An aspartate set in a helix, with an isoleucine, a leucine and an alanine just beyond it, is the most distinctive residue of this site on the plasmid maintenance system killer protein from Bradyrhizobium. The binder is a 122-residue nanobody, numbered sequentially along its chain rather than by an antibody scheme. All structures and changes in binding described here are computed, and none is measured.

Target sequence: MNTFADERTEDVFHGRHRTDVPESVARRAARQIDILLAAARLEDCRIAGRGRIAKRRNTAPPTFCCNTEGQWWITFQWQLEKAVNIALEDTG

Starting nanobody: QVQLQESGGGLVQAGGSLRLSCAVSGSNIEALVMGWYRQAPGKQREFVASIALFGNTFYRDSVKGRFTISRDNAKNTVYLQMNSLKPEDTAVYYCNARVLPSRGSLDANEYWGQGTQVTVSS

Folding the sequences together gives this model.
């Protein structure tokens, strides 16, 4: 089980340039991911979503998501007291 | 290779204060998610505090308002300021680091110090 679900998300978190992610999205996502990585409880992850975290239906293990900007979302799972499989997704 | 060395533990009376330090070598703490955990005799290791790369902090509820995690990037050191100490804070305190990005097992990229004893007498 990995911290990041893919290389794009890892690159965004570390501030590495991506042509497939708008710069404003990348900056906001990096801040949200930082919160998720430091969170001690699932409830703390609401800070990354500005008070709002949604649960994706019919996922196993449960997948949570929060909005970054427009059609861009961050998804993650909560396992062993930490956020795992963090992904930045373009839903549009 | 990341190495963590805790210091600053000791014996203190209830209501007193201690500051723990965690000196980090082998990596820049600006690239690490740092935290403190503790373990009392006969109990499971438990989360105390964490500090994210961009400065957000998180605390176990029982220590909020009494403990403050911080870091000094120039000294490559993370601190835990512990105020208003209670006997139930007695434990070995461990510094923790997560090296990011991590592509393998989280355990393989997670590092622990050897611990420092904090004893709070009533």
């Amino acid at each position: 089980m990995n911290t990041f679900a893919d290389e794009r998300t890892e690159d965004v978190f570390h501030g590495r340039h991506r042509t497939d992610v708008p710069e404003s999205v990348a900056r906001r996502a990096a801040r949200q991911i930082d919160i998720l990585l430091a969170a001690a409880r699932l409830e703390d992850c609401r800070i990354a979503g500005r008070g709002r975290i949604a649960k994706r239906r019919n996922t196993a293990p449960p997948t949570f998501c929060c909005n970054t900007e427009g059609q861009w979302w961050i998804t993650f799972q909560w396992q062993l007291e930490k956020a795992v499989n963090i992904a930045l997704e373009d839903t549009g | 290779q990341v190495q963590l060395q805790e210091s600053g533990g000791g014996l203190v009376q209830a209501g007193g204060s201690l500051r723990l330090s965690c000196a980090v070598s082998g990596s820049n703490i600006e690239a690490l998610v740092m935290g403190w955990y503790r373990q009392a005799p006969g109990k499971q290791r438990e989360f105390v505090a964490s500090i994210a790369l961009f400065g957000n902090t998180f605390y176990r509820d029982s220590v909020k308002g009494r403990f403050t995690i911080s870091r000094d990037n120039a000294k490559n050191t993370v601190y835990l300021q512990m105020n208003s100490l209670k006997p139930e804070d007695t434990a070995v305190y461990y510094c923790n680091a997560r090296v990011l990005p991590s592509r393998g097992s989280l355990d393989a990229n997670e590092y622990w110090g050897q611990g420092t004893q904090v004893t709070v007498s009533s």

The aspartate is target D34, and the nanobody meets its helix mainly through CDR2. Mutations are always in the nanobody, and each trial is compared with the reference, the best design up to that point.

Trial 1 makes R98L in CDR3, where the arginine lies against target K82 despite their shared positive charge. The variant ranks lower. It has no reliable pose, so contacts cannot explain the loss, but removing the like charge is evidently not enough to help.

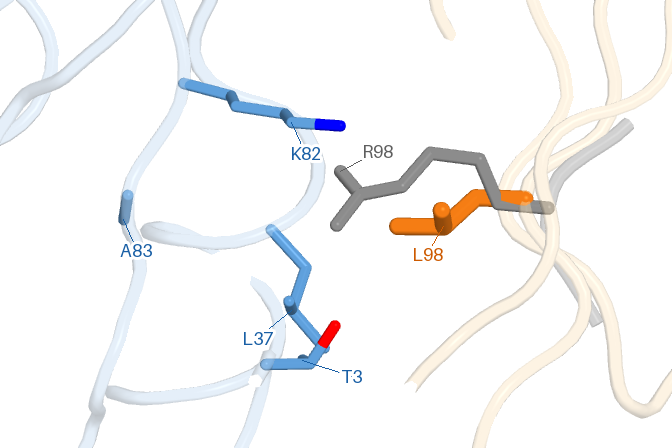
R98L near target T3, L37, K82 and A83, with the old side chain gray, the new one orange and target residues blue. The close-ups each come from a single predicted structure, whose polar contacts are dashed; the discussion ignores those that don't recur across predictions.

Trial 2, A52K, replaces a CDR2 alanine that rests against target D34. Predicted affinity decreases, and the complex cannot be modelled with confidence. Lysine could in principle pair with the aspartate, but probably lacks room here.

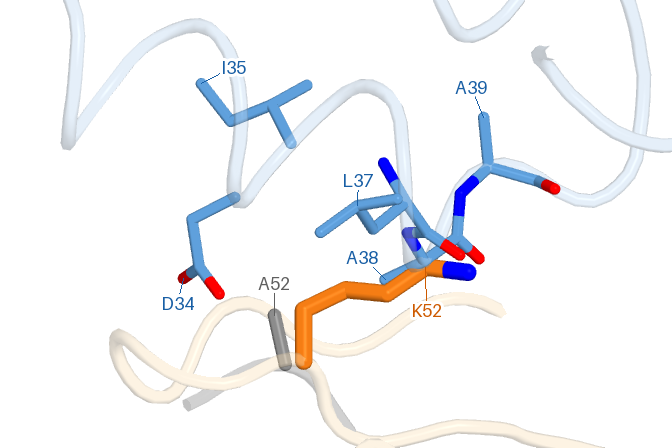
A52K laid onto the earlier design's pose, beside target D34, L37 and A38.

Trial 3 returns to the arginine beside target K82 with R98V. The mutation is predicted to be deleterious, and the pose is uncertain. With leucine and valine both losing, arginine's reach or polar tip may be worth more than any repulsion costs.

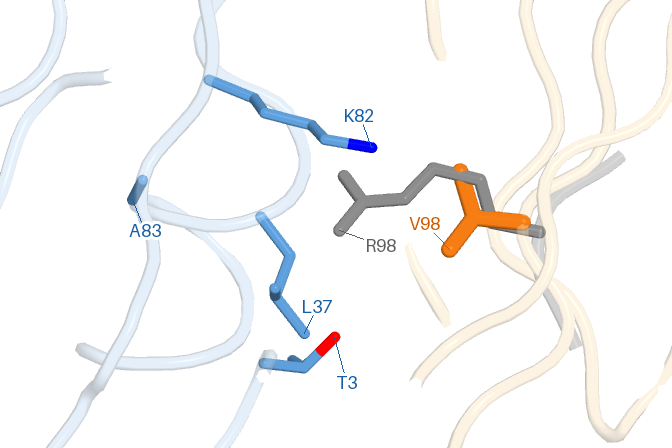
R98V with target T3, L37, K82 and A83.

Trial 4 combines F54L in CDR2 with E110N in CDR3. The phenylalanine touches target A30, R31 and D34, and the glutamate forms a salt bridge with target K82. Predicted affinity increases greatly, and the variant becomes the reference. The leucine keeps target A30 and D34, including a backbone hydrogen bond to the latter, but leaves R31, while the asparagine only grazes K82. A smaller side chain may sit more easily against the helix, though neither mutation can be credited alone.

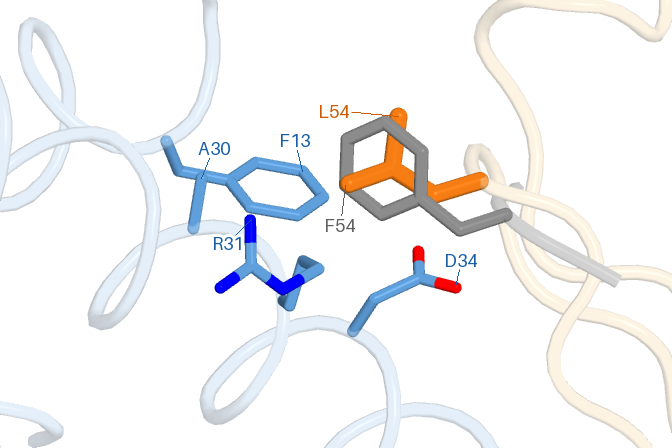
F54L with target F13, A30, R31 and D34.

Trial 5 is N56T in CDR2. In the reference, the asparagine touches target D34 and I35 and hydrogen-bonds to D34 through both backbone and side chain. The variant ranks far higher and is carried forward. Threonine preserves that bonding and also reaches target A38, while nanobody L54 gains contact with target F13. A hydroxyl beside a methyl group seems well suited to a spot where an acid borders nonpolar residues.

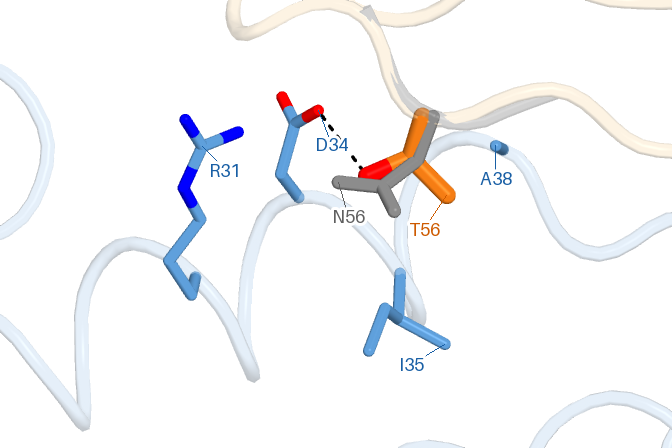
N56T with target R31, D34, I35 and A38.

Trial 6, L53I, alters a CDR2 leucine that leans on target F13 and bonds to D34 through its backbone. The design ranks lower. Isoleucine keeps both interactions, while in CDR3 R103 gains target D6 and P101 loses target T3. These shifts do not clearly explain the result.

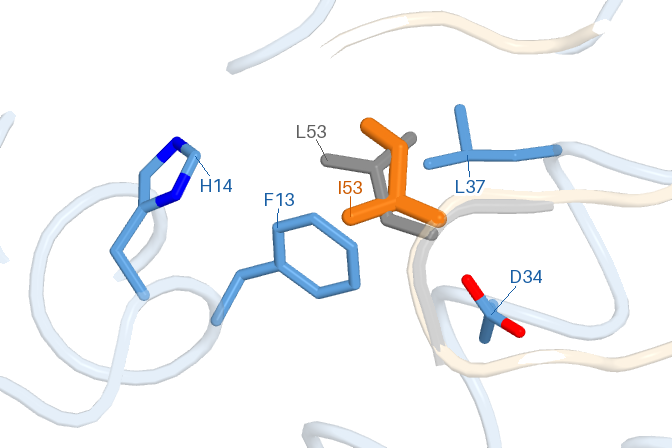
L53I with target F13, H14, D34 and L37.

In trial 7, V33F replaces the CDR1 valine touching target L37. Predicted affinity decreases sharply. The ring reaches target F13, L37 and A38, but nanobody A52 loses L37 and A38, and nanobody L54 trades target F13 for R31. Nanobody K64 also comes near the like-charged target R41. The added bulk appears to make its contacts by displacing CDR2.

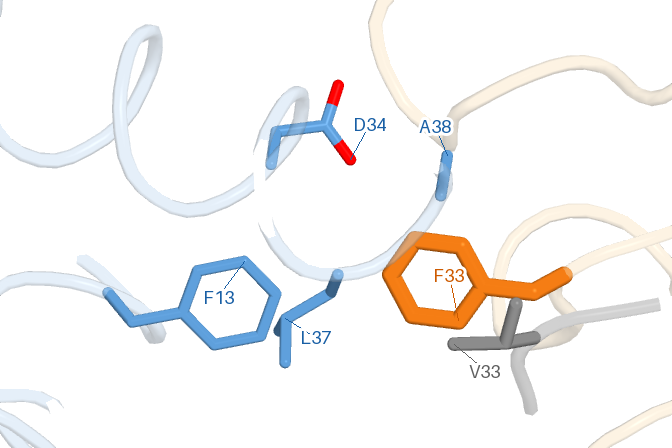
V33F with target F13, D34, L37 and A38.

Trial 8 pairs A52N with R103D. The alanine now nestles against target D34, L37 and A38. The CDR3 arginine touches target E7, bonds to E10 through its backbone and forms a salt bridge with D11, with R16 nearby. The pair is predicted to be strongly deleterious, and no dependable pose emerges. Crowding at 52 or an acid facing acids at 103 could be responsible.

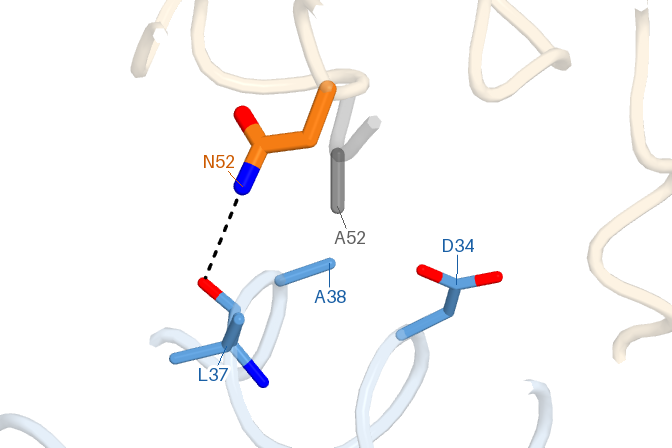
A52N with target D34, L37 and A38.

Trial 9 makes L100R and S102G in CDR3. The leucine contacts target T3, F4 and L37, while the serine only brushes target E10. The variant ranks far lower. The new arginine finds no lasting partner, and the glycine skims target F4 and E10. Nanobody R98 loses target K82, and nanobody R103 loses target E7. Giving up a hydrophobic anchor is a plausible cause, although glycine may also loosen the loop.

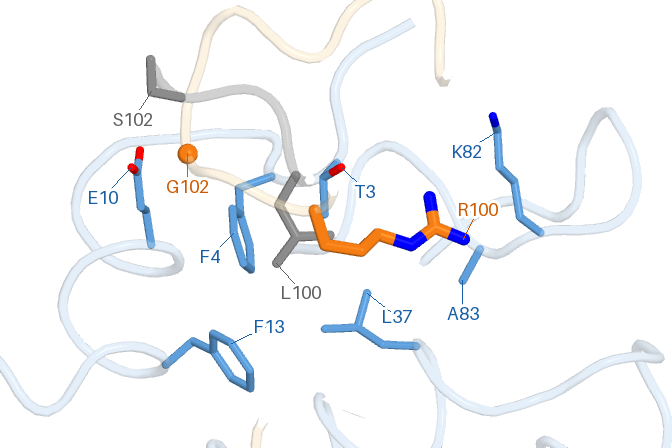
L100R and S102G with target T3, F4, E10, F13 and L37.

Trial 10 introduces A52F and L53Y, where the alanine meets target D34, L37 and A38 and the leucine meets F13 and D34. Predicted affinity decreases steeply, and the placement of the nanobody is uncertain. Adjacent rings are probably too much for a loop lying so close to the helix.

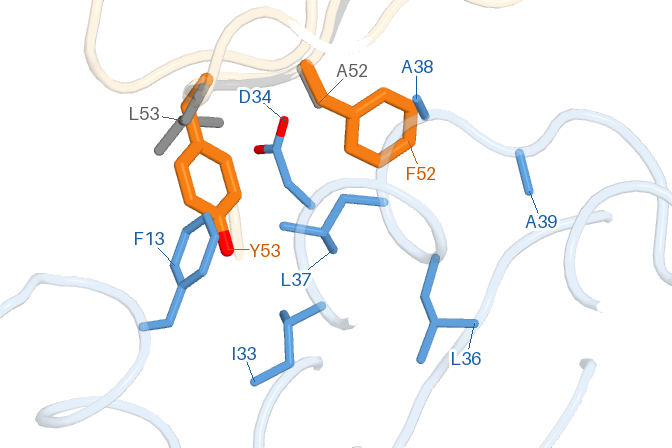
A52F and L53Y laid onto the earlier design's pose, near target F13, D34, L37 and A38.

Trial 11 joins V33N, at the valine against target L37, with G104L, at a CDR3 glycine that has no persistent target contact. The combination ranks far lower and yields no trustworthy pose. A polar amide may suit the target leucine poorly, or the loop may need glycine's flexibility.

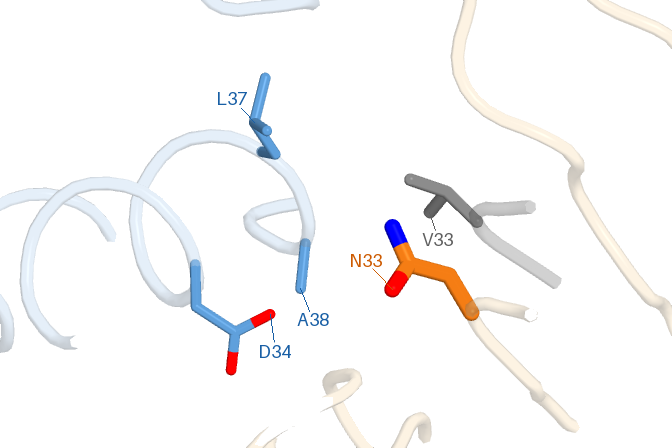
V33N with target D34, L37 and A38.

Trial 12 tests A52S, at the alanine against target D34, L37 and A38, with S105T, at a CDR3 serine that grazes target N2. Together they are predicted to be highly deleterious. The threonine still only grazes N2. The new serine hydrogen-bonds to target D34 but loses L37 and A38. Nanobody L54 shifts from target F13 and A30 to R31, and nanobody G55 loses its backbone bond to D34, although nanobody V33 gains A38. Even a hydroxyl may unseat this loop, but the serine is not tested alone.

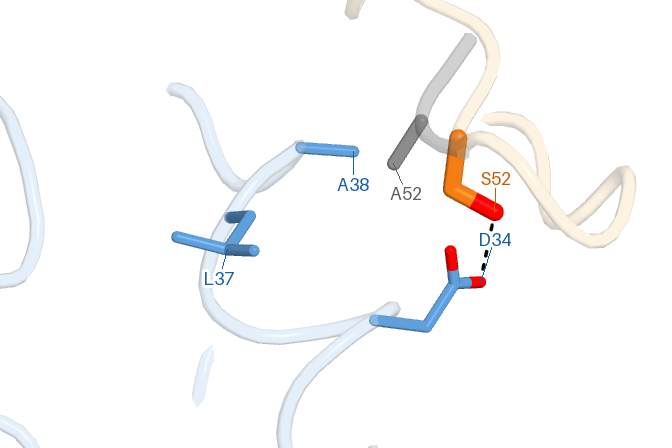
A52S with target D34, L37 and A38.

Trial 13 makes L53F and L54I. Both leucines touch target F13 and bond to D34 through their backbones, and the second also covers target A30. The design ranks far lower, with no convincing pose. Both replacements are hydrophobic, which suggests that shape matters in this turn.

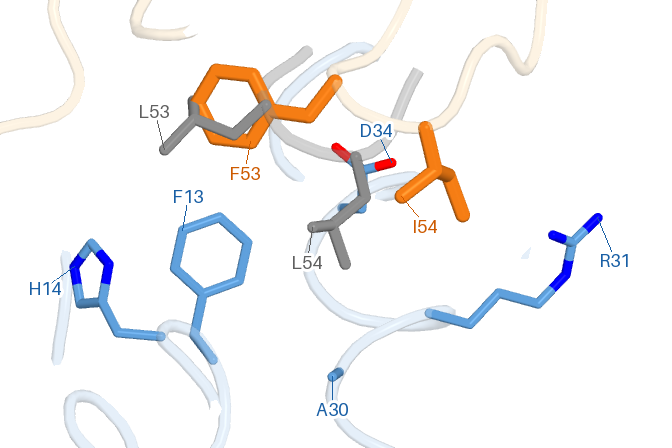
L53F and L54I with target F13, H14, A30, R31 and D34.

Trial 14 combines L54H with R98I. The leucine contacts target F13, A30 and D34, while the arginine lies along target K82 and hydrogen-bonds to the backbone of target L37. Predicted affinity decreases by a wide margin. Histidine adds a bond to the backbone of target F13 but gives up A30. Isoleucine loses the arginine's bond and scarcely reaches K82, and nanobody A52 loses target L37. The change at 98 echoes the earlier losses there, though histidine may contribute.

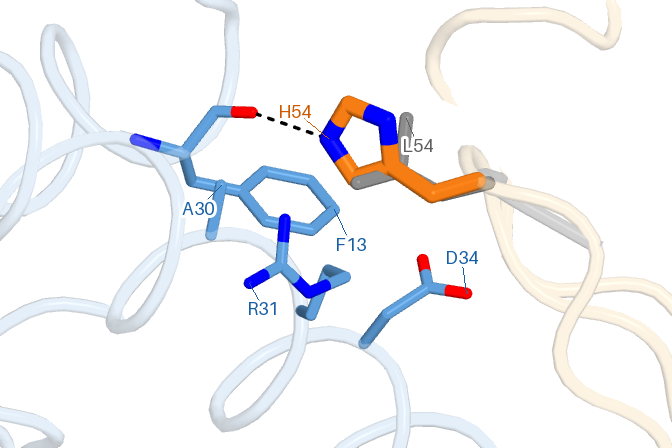
L54H with target F13, A30, R31 and D34.

Trial 15 makes L53W and T56F. The leucine sits by target F13, the threonine by I35 and A38, and both hydrogen-bond to target D34. The pair is predicted to be severely deleterious, and the pose is unresolved. The rings may crowd the helix, and phenylalanine cannot supply threonine's side-chain bond.

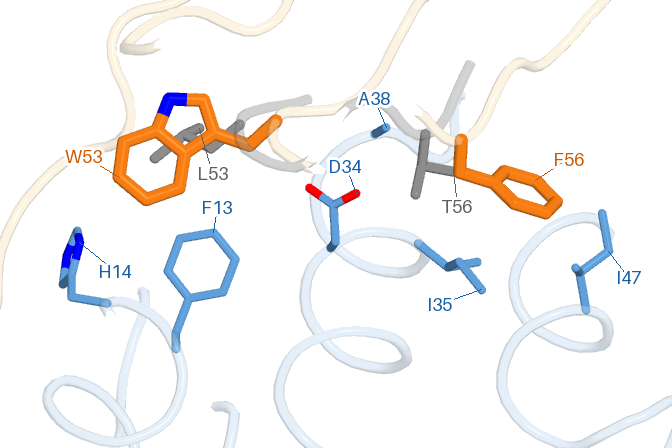
L53W and T56F with target F13, D34, I35 and A38.

Trial 16, V33K, again changes the valine against target L37. The variant ranks far lower and cannot be placed reliably. Alongside the phenylalanine and asparagine variants, this suggests that the position needs something both small and nonpolar.

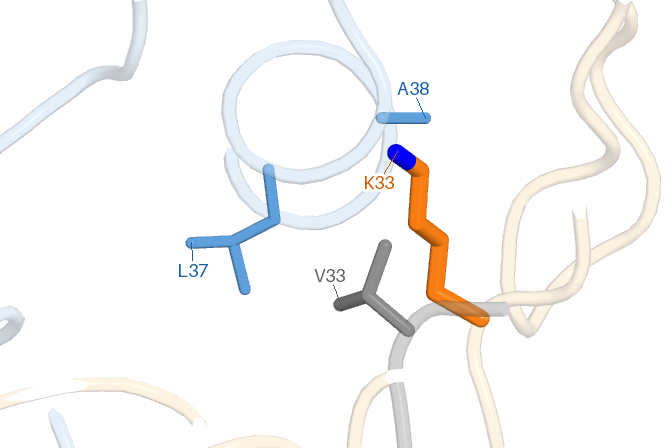
V33K with target L37 and A38.

Trial 17 is F58Y, at a CDR2 ring in contact with target I35, A38, A39, D44 and I47. Predicted affinity decreases substantially. No credible pose is available to show why, but the enclosed ring may have no room for a hydroxyl.

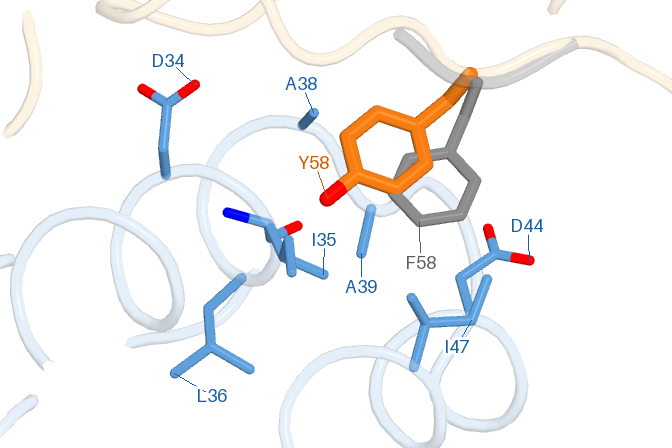
F58Y laid onto the earlier design's pose, among target I35, A38, A39, D44 and I47.

Trial 18, P101R, replaces a CDR3 proline touching target T3. The mutation is predicted to be beneficial and joins the reference. Arginine lies against target E10 and forms a salt bridge with it. Nanobody S50 gains packing with target A38, while nanobody R103 loses target E7. The gain probably comes from a long, positive side chain reaching an acidic patch.

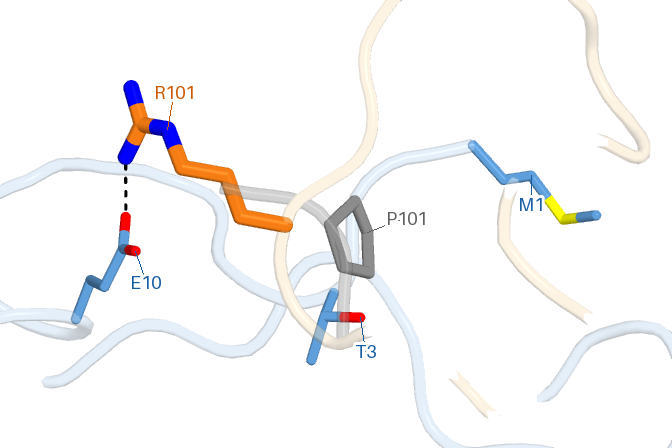
P101R with target M1, T3 and E10.

That variant is the best design overall. It carries F54L, N56T, P101R and E110N, ranks far higher than the start, and has a confidently predicted interface.

Final nanobody: QVQLQESGGGLVQAGGSLRLSCAVSGSNIEALVMGWYRQAPGKQREFVASIALLGTTFYRDSVKGRFTISRDNAKNTVYLQMNSLKPEDTAVYYCNARVLRSRGSLDANNYWGQGTQVTVSS

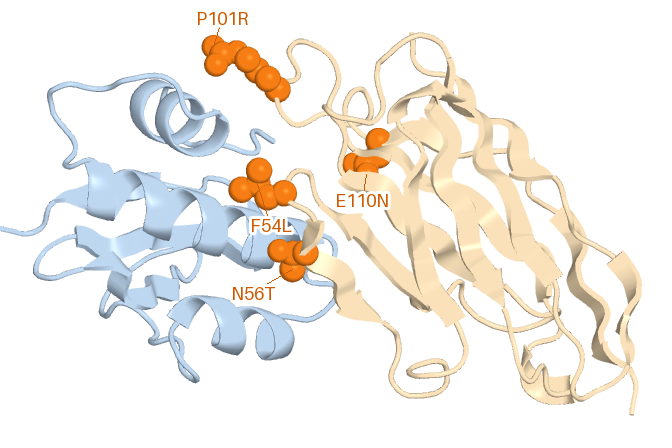
The final complex, with the target pale blue, the nanobody pale orange and side chains that differ from the start as orange spheres.

The predictions favor a compact CDR2 that surrounds target D34 with backbone hydrogen bonds from nanobody positions 53 to 56, joined by the hydroxyl of T56. The nonpolar surface of target F13, I35, L37 and A38 is best served by closely fitted side chains on the nanobody: valine at 33, alanine at 52, leucine at 53, 54 and 100, and phenylalanine at 58. The support for leucine at 54 and 100 comes only from paired mutations.

At the edges, the predictions favor nanobody R101 facing target E10, and keeping R98, which finally hydrogen-bonds to target T3 and the backbone of A83. Framework F47 against target A40 and D61 paired with target R41 remain untested, while the salt bridge from nanobody 110 to target K82 appears dispensable. The changes to avoid are extra bulk or polarity at 33, 52 and 58, aromatic rings in the turn from 53 to 56, and aliphatic replacements at 98. A new contact or hydrogen bond is unlikely to raise predicted affinity if it disturbs the fit of CDR2 against the helix.